Biochemist: The target is a putative cytoplasmic protein from Thioalkalivibrio sulfidiphilus.

Target sequence: MKARALELLSQHQGPDDPISMTALNAAITGETVIPWRRYDQSRITRSLITELRQEGHAIAHKPGAGGGYYMARNEDELKDTAAWFRKRAMSSLRQEAALRRISLGALIEQYQLELKEEHSTHAQD

Starting minibinder: QNDGYTIDDVFELVEQAAEVLALLAENPKADPKILKELRRRVKRAKKLVEDLDDPAAEAIKKVFFRARDYLESIQ

Structural biologist: All structures and effects here come from comparing computed models, not from measurements.

Biochemist: The first design makes L23->A, F64->L and F65->H in the binder. L23 grazes target P35 and W36, and both helix 3 phenylalanines rest on target Y39. In which direction does this push binding?

Structural biologist: Sharply downward, the prediction says. None of the new residues holds a steady contact, and the binder shifts position. Losing aromatic packing around target Y39 is a plausible cause.

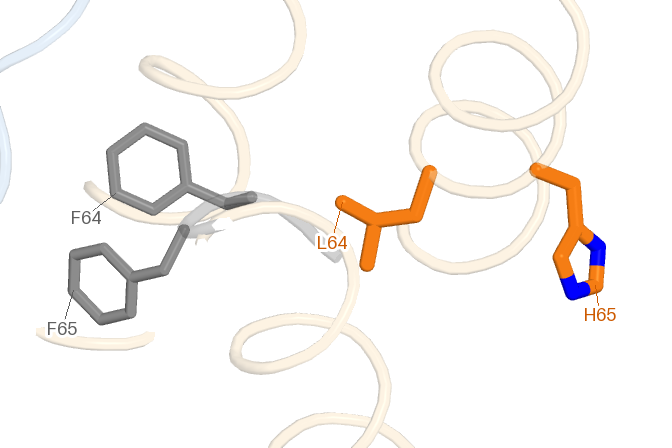
F64->L and F65->H, with old side chains gray and new ones orange; target residues, blue when drawn, are out of range here. Dashes in these pictures mark polar contacts in a single prediction; the text follows the consensus of the predictions, so the two can differ.

Biochemist: Next come D8->Q, E15->F and Q16->K in helix 1. D8 pairs with target R53 and contacts R46 and Y69. E15 hydrogen-bonds to the target backbone at G64, and Q16 at R38 and Y39. Can these changes be regarded as beneficial?

Structural biologist: No, they are predicted to be very detrimental, and no reliable binding arrangement emerges. Removing two acids and adding a lysine probably suits this arginine-rich surface poorly.

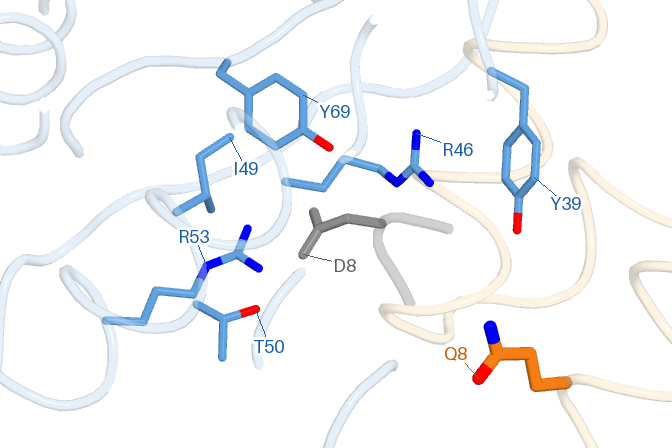
D8->Q overlaid on the parent pose, near target R46, R53 and Y69.

Biochemist: Binder E50, in helix 2, only brushes target W84 and K87. Should E50->W be considered a gain-of-binding variant?

Structural biologist: No, predicted binding falls steeply, and the binder's placement becomes uncertain. Such faint contacts don't explain that, though the added bulk or lost charge may matter.

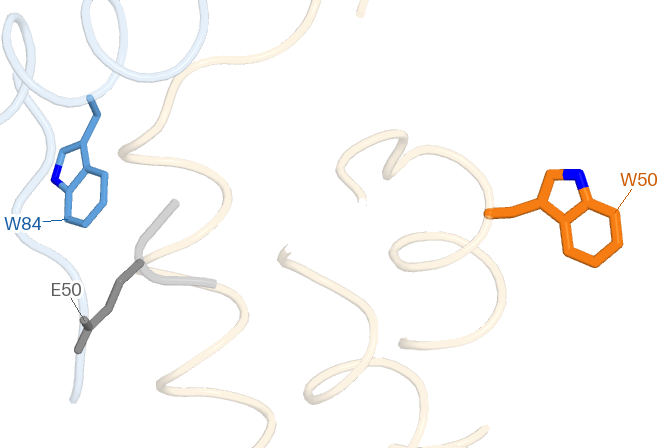
E50->W overlaid on the parent pose, beside target W84.

Biochemist: Take D8->L, L13->I and E50->F. D8 bridges to target R53, L13 lies against target Y39, and E50 skims the surface. Are they likely to strengthen binding?

Structural biologist: No, they are expected to weaken it greatly, leaving no dependable pose. Leucine cannot replace the aspartate's polar bonds, but any of the three could contribute.

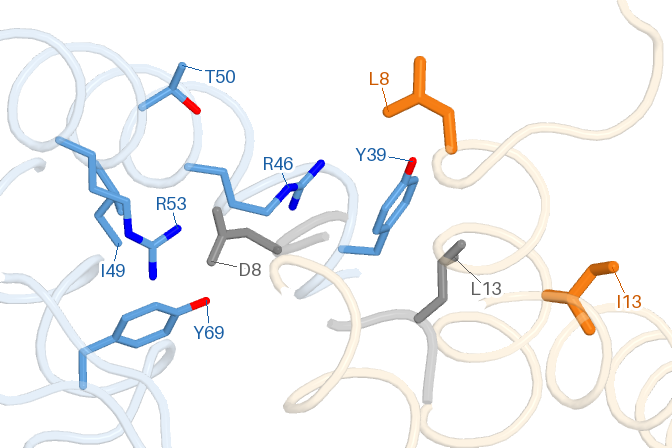
D8->L and L13->I overlaid on the parent pose, with target Y39, R46, R53 and Y69.

Biochemist: Now F11->L, E15->T, L52->Y and E72->Y. On the target, F11 touches H61, P63 and W84, E15 meets G64, loop residue L52 meets W84 and R88, and E72 reaches W36 and R37. Which way does binding move?

Structural biologist: Far downward in the model, which cannot place the binder with confidence. Several contact patches change together, so the cause is unresolved.

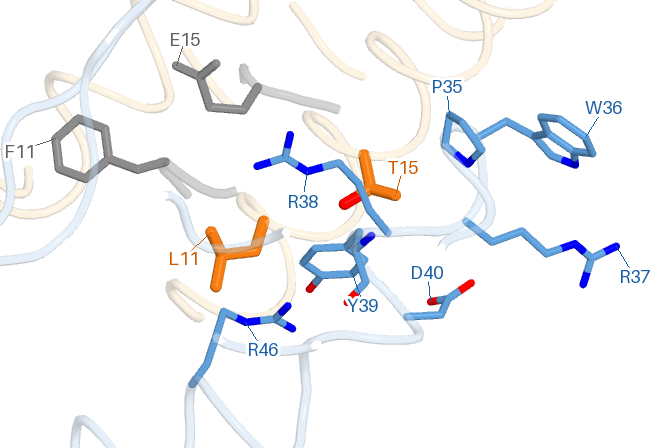
F11->L and E15->T overlaid on the parent pose, with target W36, R38 and Y39.

Biochemist: What about L13->R, Q16->W and E72->D? The old residues contact the target stretch from W36 to Y39. Is this beneficial for engagement?

Structural biologist: No, it is computed to be highly detrimental, with no trustworthy pose. Tryptophan probably cannot reproduce glutamine's bonds to the target backbone, and the new arginine may be repelled by those on the target.

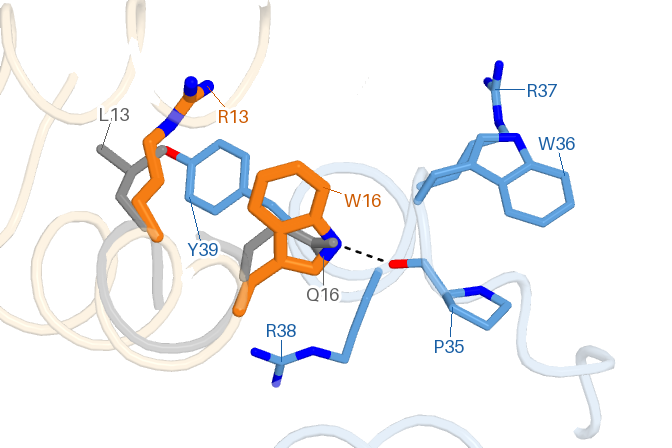
Q16->W and L13->R, with target P35 through Y39.

Biochemist: The next design has V42->Y and V49->I in helix 2, and P55->K in helix 3. Only V49 reaches the target, grazing W84. Does it count as a gain of binding?

Structural biologist: Yes, it gains predicted binding and becomes the parent sequence. None of the new residues touches the target steadily, so contacts don't explain it. An effect on the binder's own helices is possible.

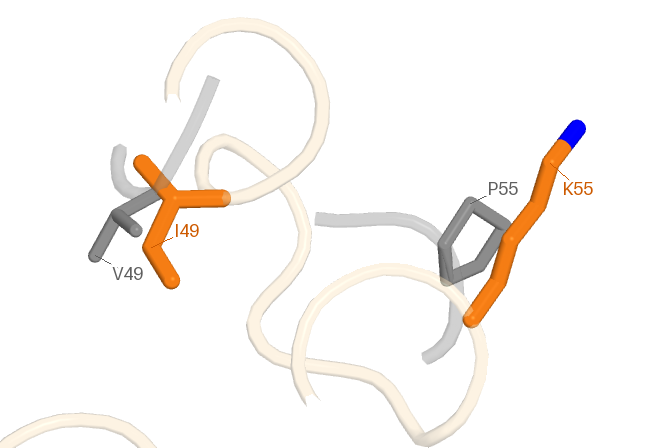
V49->I and P55->K, with no target residue near enough to draw.

Biochemist: In this parent sequence, L23 of helix 1 leans on target W36. Is L23->A alone likely to strengthen binding?

Structural biologist: Yes, that is the prediction, and it is carried forward. Alanine still touches W36, and binder R68 gains a hydrogen bond to that residue's backbone, though binder F11 loses some packing. A smaller side chain may let the tryptophan settle better. This also suggests that the phenylalanine changes hurt the first design, although its background differs.

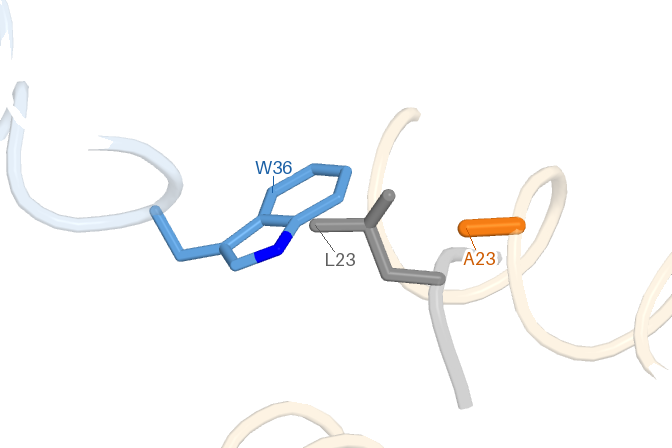
L23->A beside target W36.

Biochemist: Consider F11->M, A30->T, L52->G and K62->R. F11 now rests on target H61 and L52 on target K87, while the other two have no stable contact. Where does this push binding?

Structural biologist: Upward in the prediction, so all four join the parent sequence. M11 touches target H61 and W84, G52 makes a backbone hydrogen bond to target S91, and binder E15 regains its bond to target G64. Flexible methionine and glycine may ease the fit, but no change is isolated.

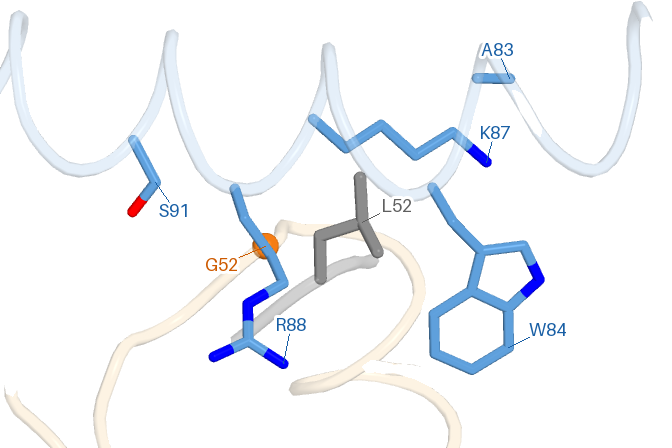
L52->G among target W84, K87, R88 and S91.

Biochemist: Then E50->F, G52->T and R68->G. E50 now pairs with target K87, G52 bonds to target S91, and R68 lies on target W36 and R37 while bridging to D40. Can these be called beneficial?

Structural biologist: No, modelled binding is much weaker. F50 sits against target W84 and K87, and T52 against R88, but G68 loses touch. The new packing apparently cannot make up for the lost polar bonds.

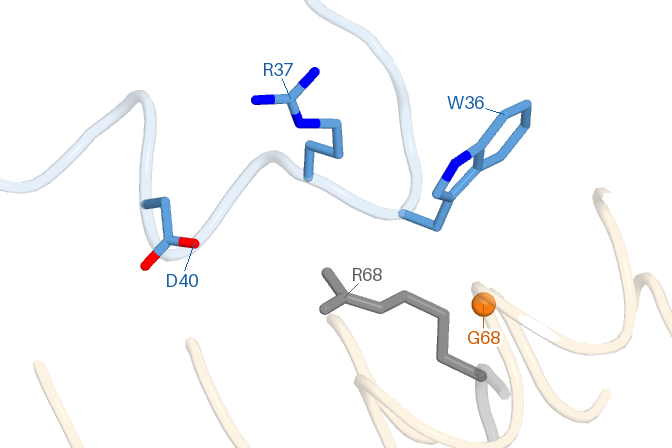
R68->G with target W36, R37 and D40.

Biochemist: Binder D51, ending helix 2, lightly touches target K87 and S91. Is D51->Q a gain-of-binding variant?

Structural biologist: No, it is predicted to be neutral and isn't kept. Glutamine makes the same glancing contacts, so this charge seems dispensable.

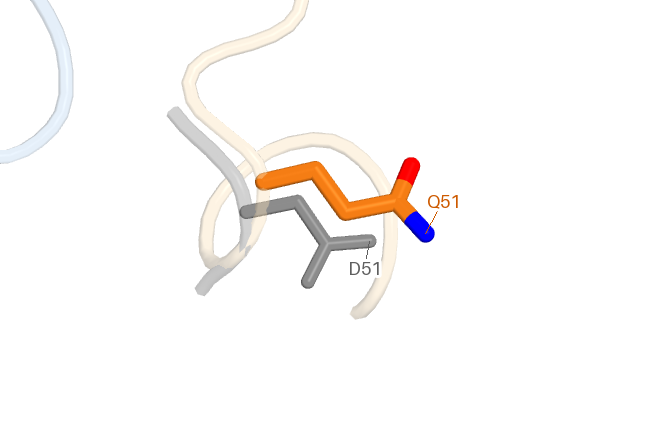
D51->Q, with no target residue close enough to show.

Biochemist: Next are Q1->I, Q16->E and D53->G. Q1 has no lasting contact, D53 skims target S91, and Q16 bonds to the target backbone at R38 and Y39. Is stronger binding likely?

Structural biologist: No, expected binding is about level, and the parent sequence stays. E16 keeps those bonds and adds one to target R37's backbone, while binder D8 loses target Y69. Glutamate's similar shape probably preserves the fit.

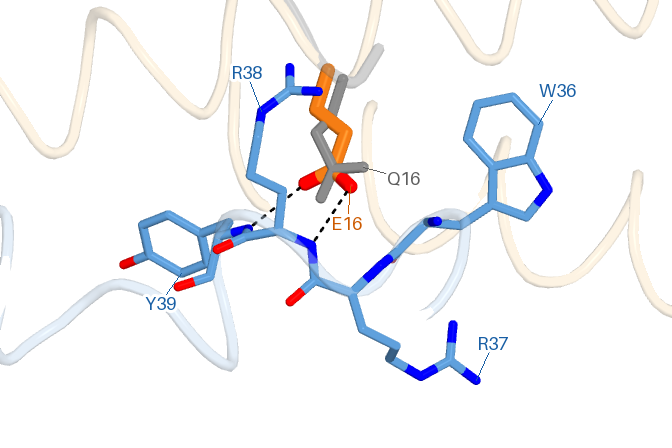
Q16->E with target W36 through Y39.

Biochemist: Try I7->S, V10->Y, E15->W and G52->L. On the target, I7 and V10 cover W84, I7 also meets F85, E15 contacts H61, P63 and G64, and G52 bonds to S91. In which direction does binding go?

Structural biologist: Steeply downward by prediction, with no convincing placement. Serine may give up hydrophobic packing while the three larger residues crowd the interface.

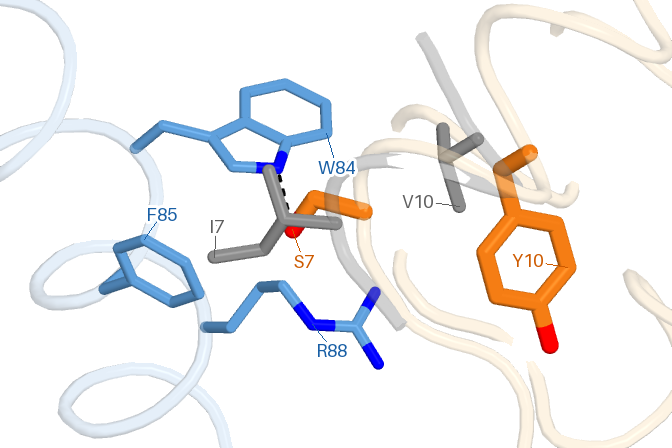
I7->S and V10->Y with target W84, F85 and R88.

Biochemist: Binder L71, in helix 3, lies against target W36. Can L71->V be regarded as beneficial?

Structural biologist: No, it is inconsequential in the model and isn't adopted. Valine still reaches W36, so a smaller hydrophobic residue seems sufficient.

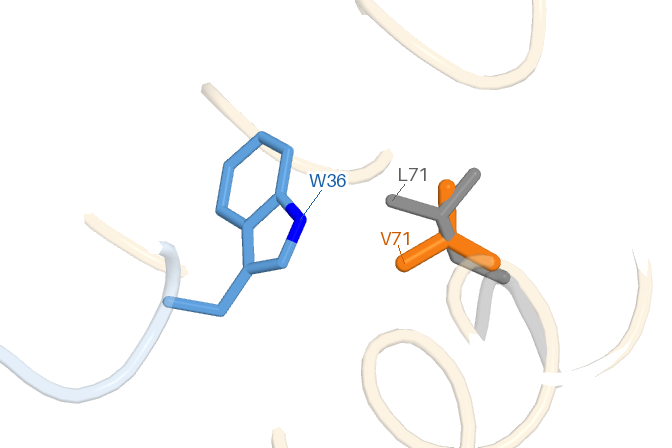
L71->V next to target W36.

Biochemist: Now Y5->G, D8->S, E50->Q and E72->D. Y5's backbone bonds to target R88, and the acids pair with target R53, K87 and R37, respectively. Does this design gain binding?

Structural biologist: No, the predicted loss is large. D72 keeps its salt bridge, but G5 and S8 lose steady contact, and Q50 only grazes target S91. The missing charge pairs are plausible contributors.

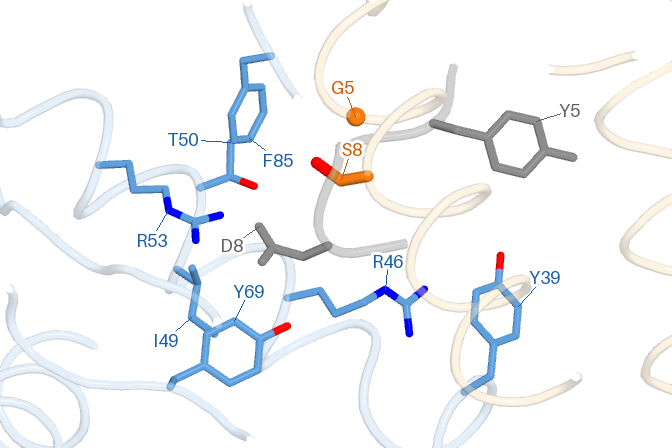
D8->S and Y5->G with target R46, R53, Y69 and F85.

Biochemist: Binder M11 touches target H61 and W84. Is M11->L likely to strengthen binding?

Structural biologist: No, it is predicted to be neutral, so methionine stays. Leucine keeps H61 but loses W84, suggesting that this particular contact is optional.

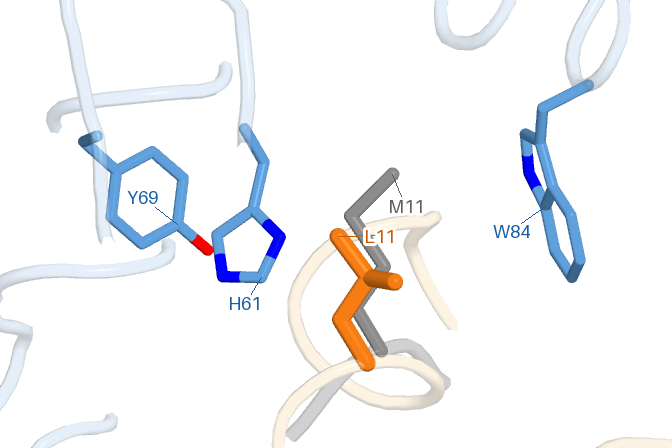
M11->L with target H61, Y69 and W84.

Biochemist: Take Q1->W, I7->Y, D51->Y and R68->D. Q1 and D51 make little or no contact, I7 sits on target W84 and F85, and R68 engages target W36, R37 and D40. Which way is binding pushed?

Structural biologist: Far downward, as computed. W1 finds target R88, and Y7 bonds to target H61 but leaves F85. D68 holds no contact, perhaps because it is short and repelled by target D40.

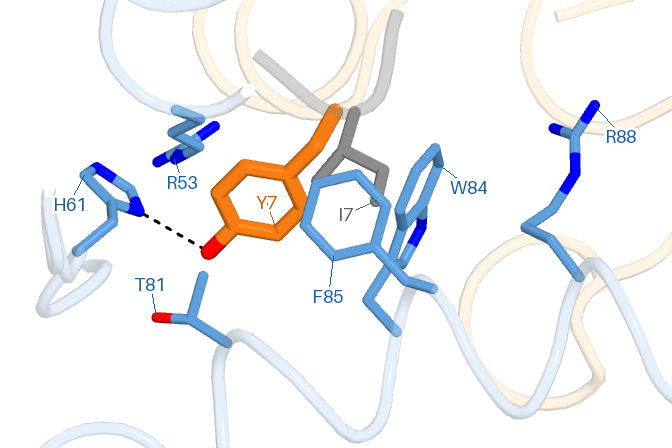
I7->Y with target H61, W84, F85 and R88.

Biochemist: What of D8->E, M11->W, E12->D and K61->S? D8 and E12 pair with target R53 and R38, M11 meets target H61 and W84, and K61 brushes target Y39. Is this beneficial?

Structural biologist: No, it is predicted to be strongly detrimental, and the pose is uncertain. Both acids keep their charge, so their altered reach or the tryptophan's bulk may be responsible.

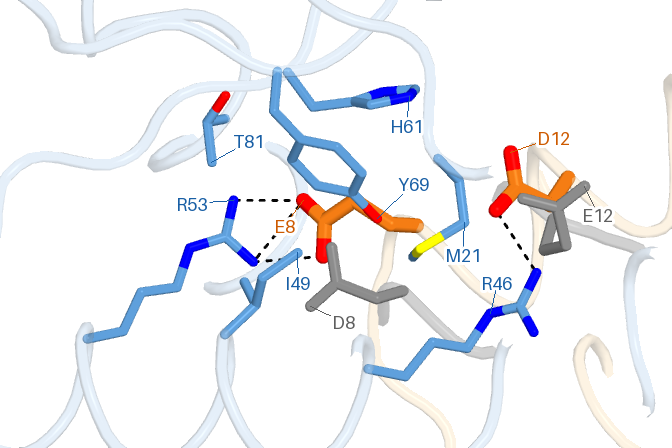
D8->E and E12->D with target M21, R46, R53 and Y69.

Biochemist: Consider L13->E, E50->Q and F64->W. L13 rests on target Y39, E50 pairs with target K87, and F64 now only skims target W36 and Y39. Should this be considered a gain of binding?

Structural biologist: No, predicted binding drops greatly. E13 and W64 both touch Y39, but Q50 loses the salt bridge. That loss, or placing a charge against the aromatic ring, could explain it.

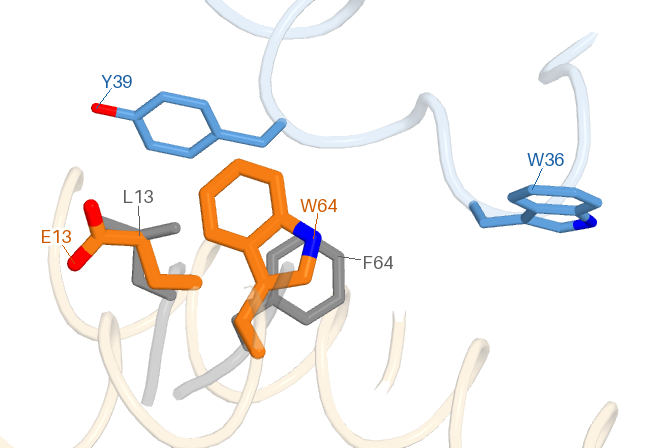
L13->E and F64->W with target W36 and Y39.

Biochemist: Which design is best overall?

Structural biologist: The one carrying F11->M, L23->A, A30->T, V42->Y, V49->I, L52->G, P55->K and K62->R. Its interface is confidently modelled, and its predicted binding is far better than at the start.

Its sequence: QNDGYTIDDVMELVEQAAEVLAALAENPKTDPKILKELRRRYKRAKKLIEDGDDKAAEAIKRVFFRARDYLESIQ

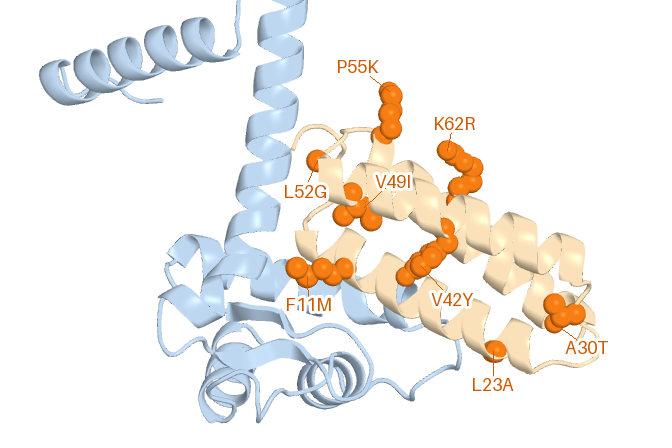
The final complex, with the target pale blue, the binder pale orange and the changed side chains as orange spheres.

Biochemist: What does this target want from a binder?

Structural biologist: The predictions favor acids facing its basic residues. Binder D8, D9, E12 and E19 in helix 1 meet target R53, R46 and R38, while binder D3, E50 and E72 meet target R88, K87 and R37. Binder R68 supplies the opposite charge for target D40. Binder E15 and a glutamine or glutamate at 16 hydrogen-bond to the target backbone.

They also favor hydrophobic cover for the target's aromatic rings: binder I7 and V10 on W84, binder L13 and F65 on Y39, and binder V20, A23 and a leucine or valine at 71 on W36. Methionine or leucine at 11 suits target H61. Alanine at 23 is the only improvement traced to a single change, while glycine at 52 is favored as part of a group.

The predictions argue against tryptophan at 50. Less certainly, because those changes come in combination, they also discourage removing binder D8, E50 or R68, stripping the packing around target Y39, and introducing bulky aromatics along the binding face of helix 1.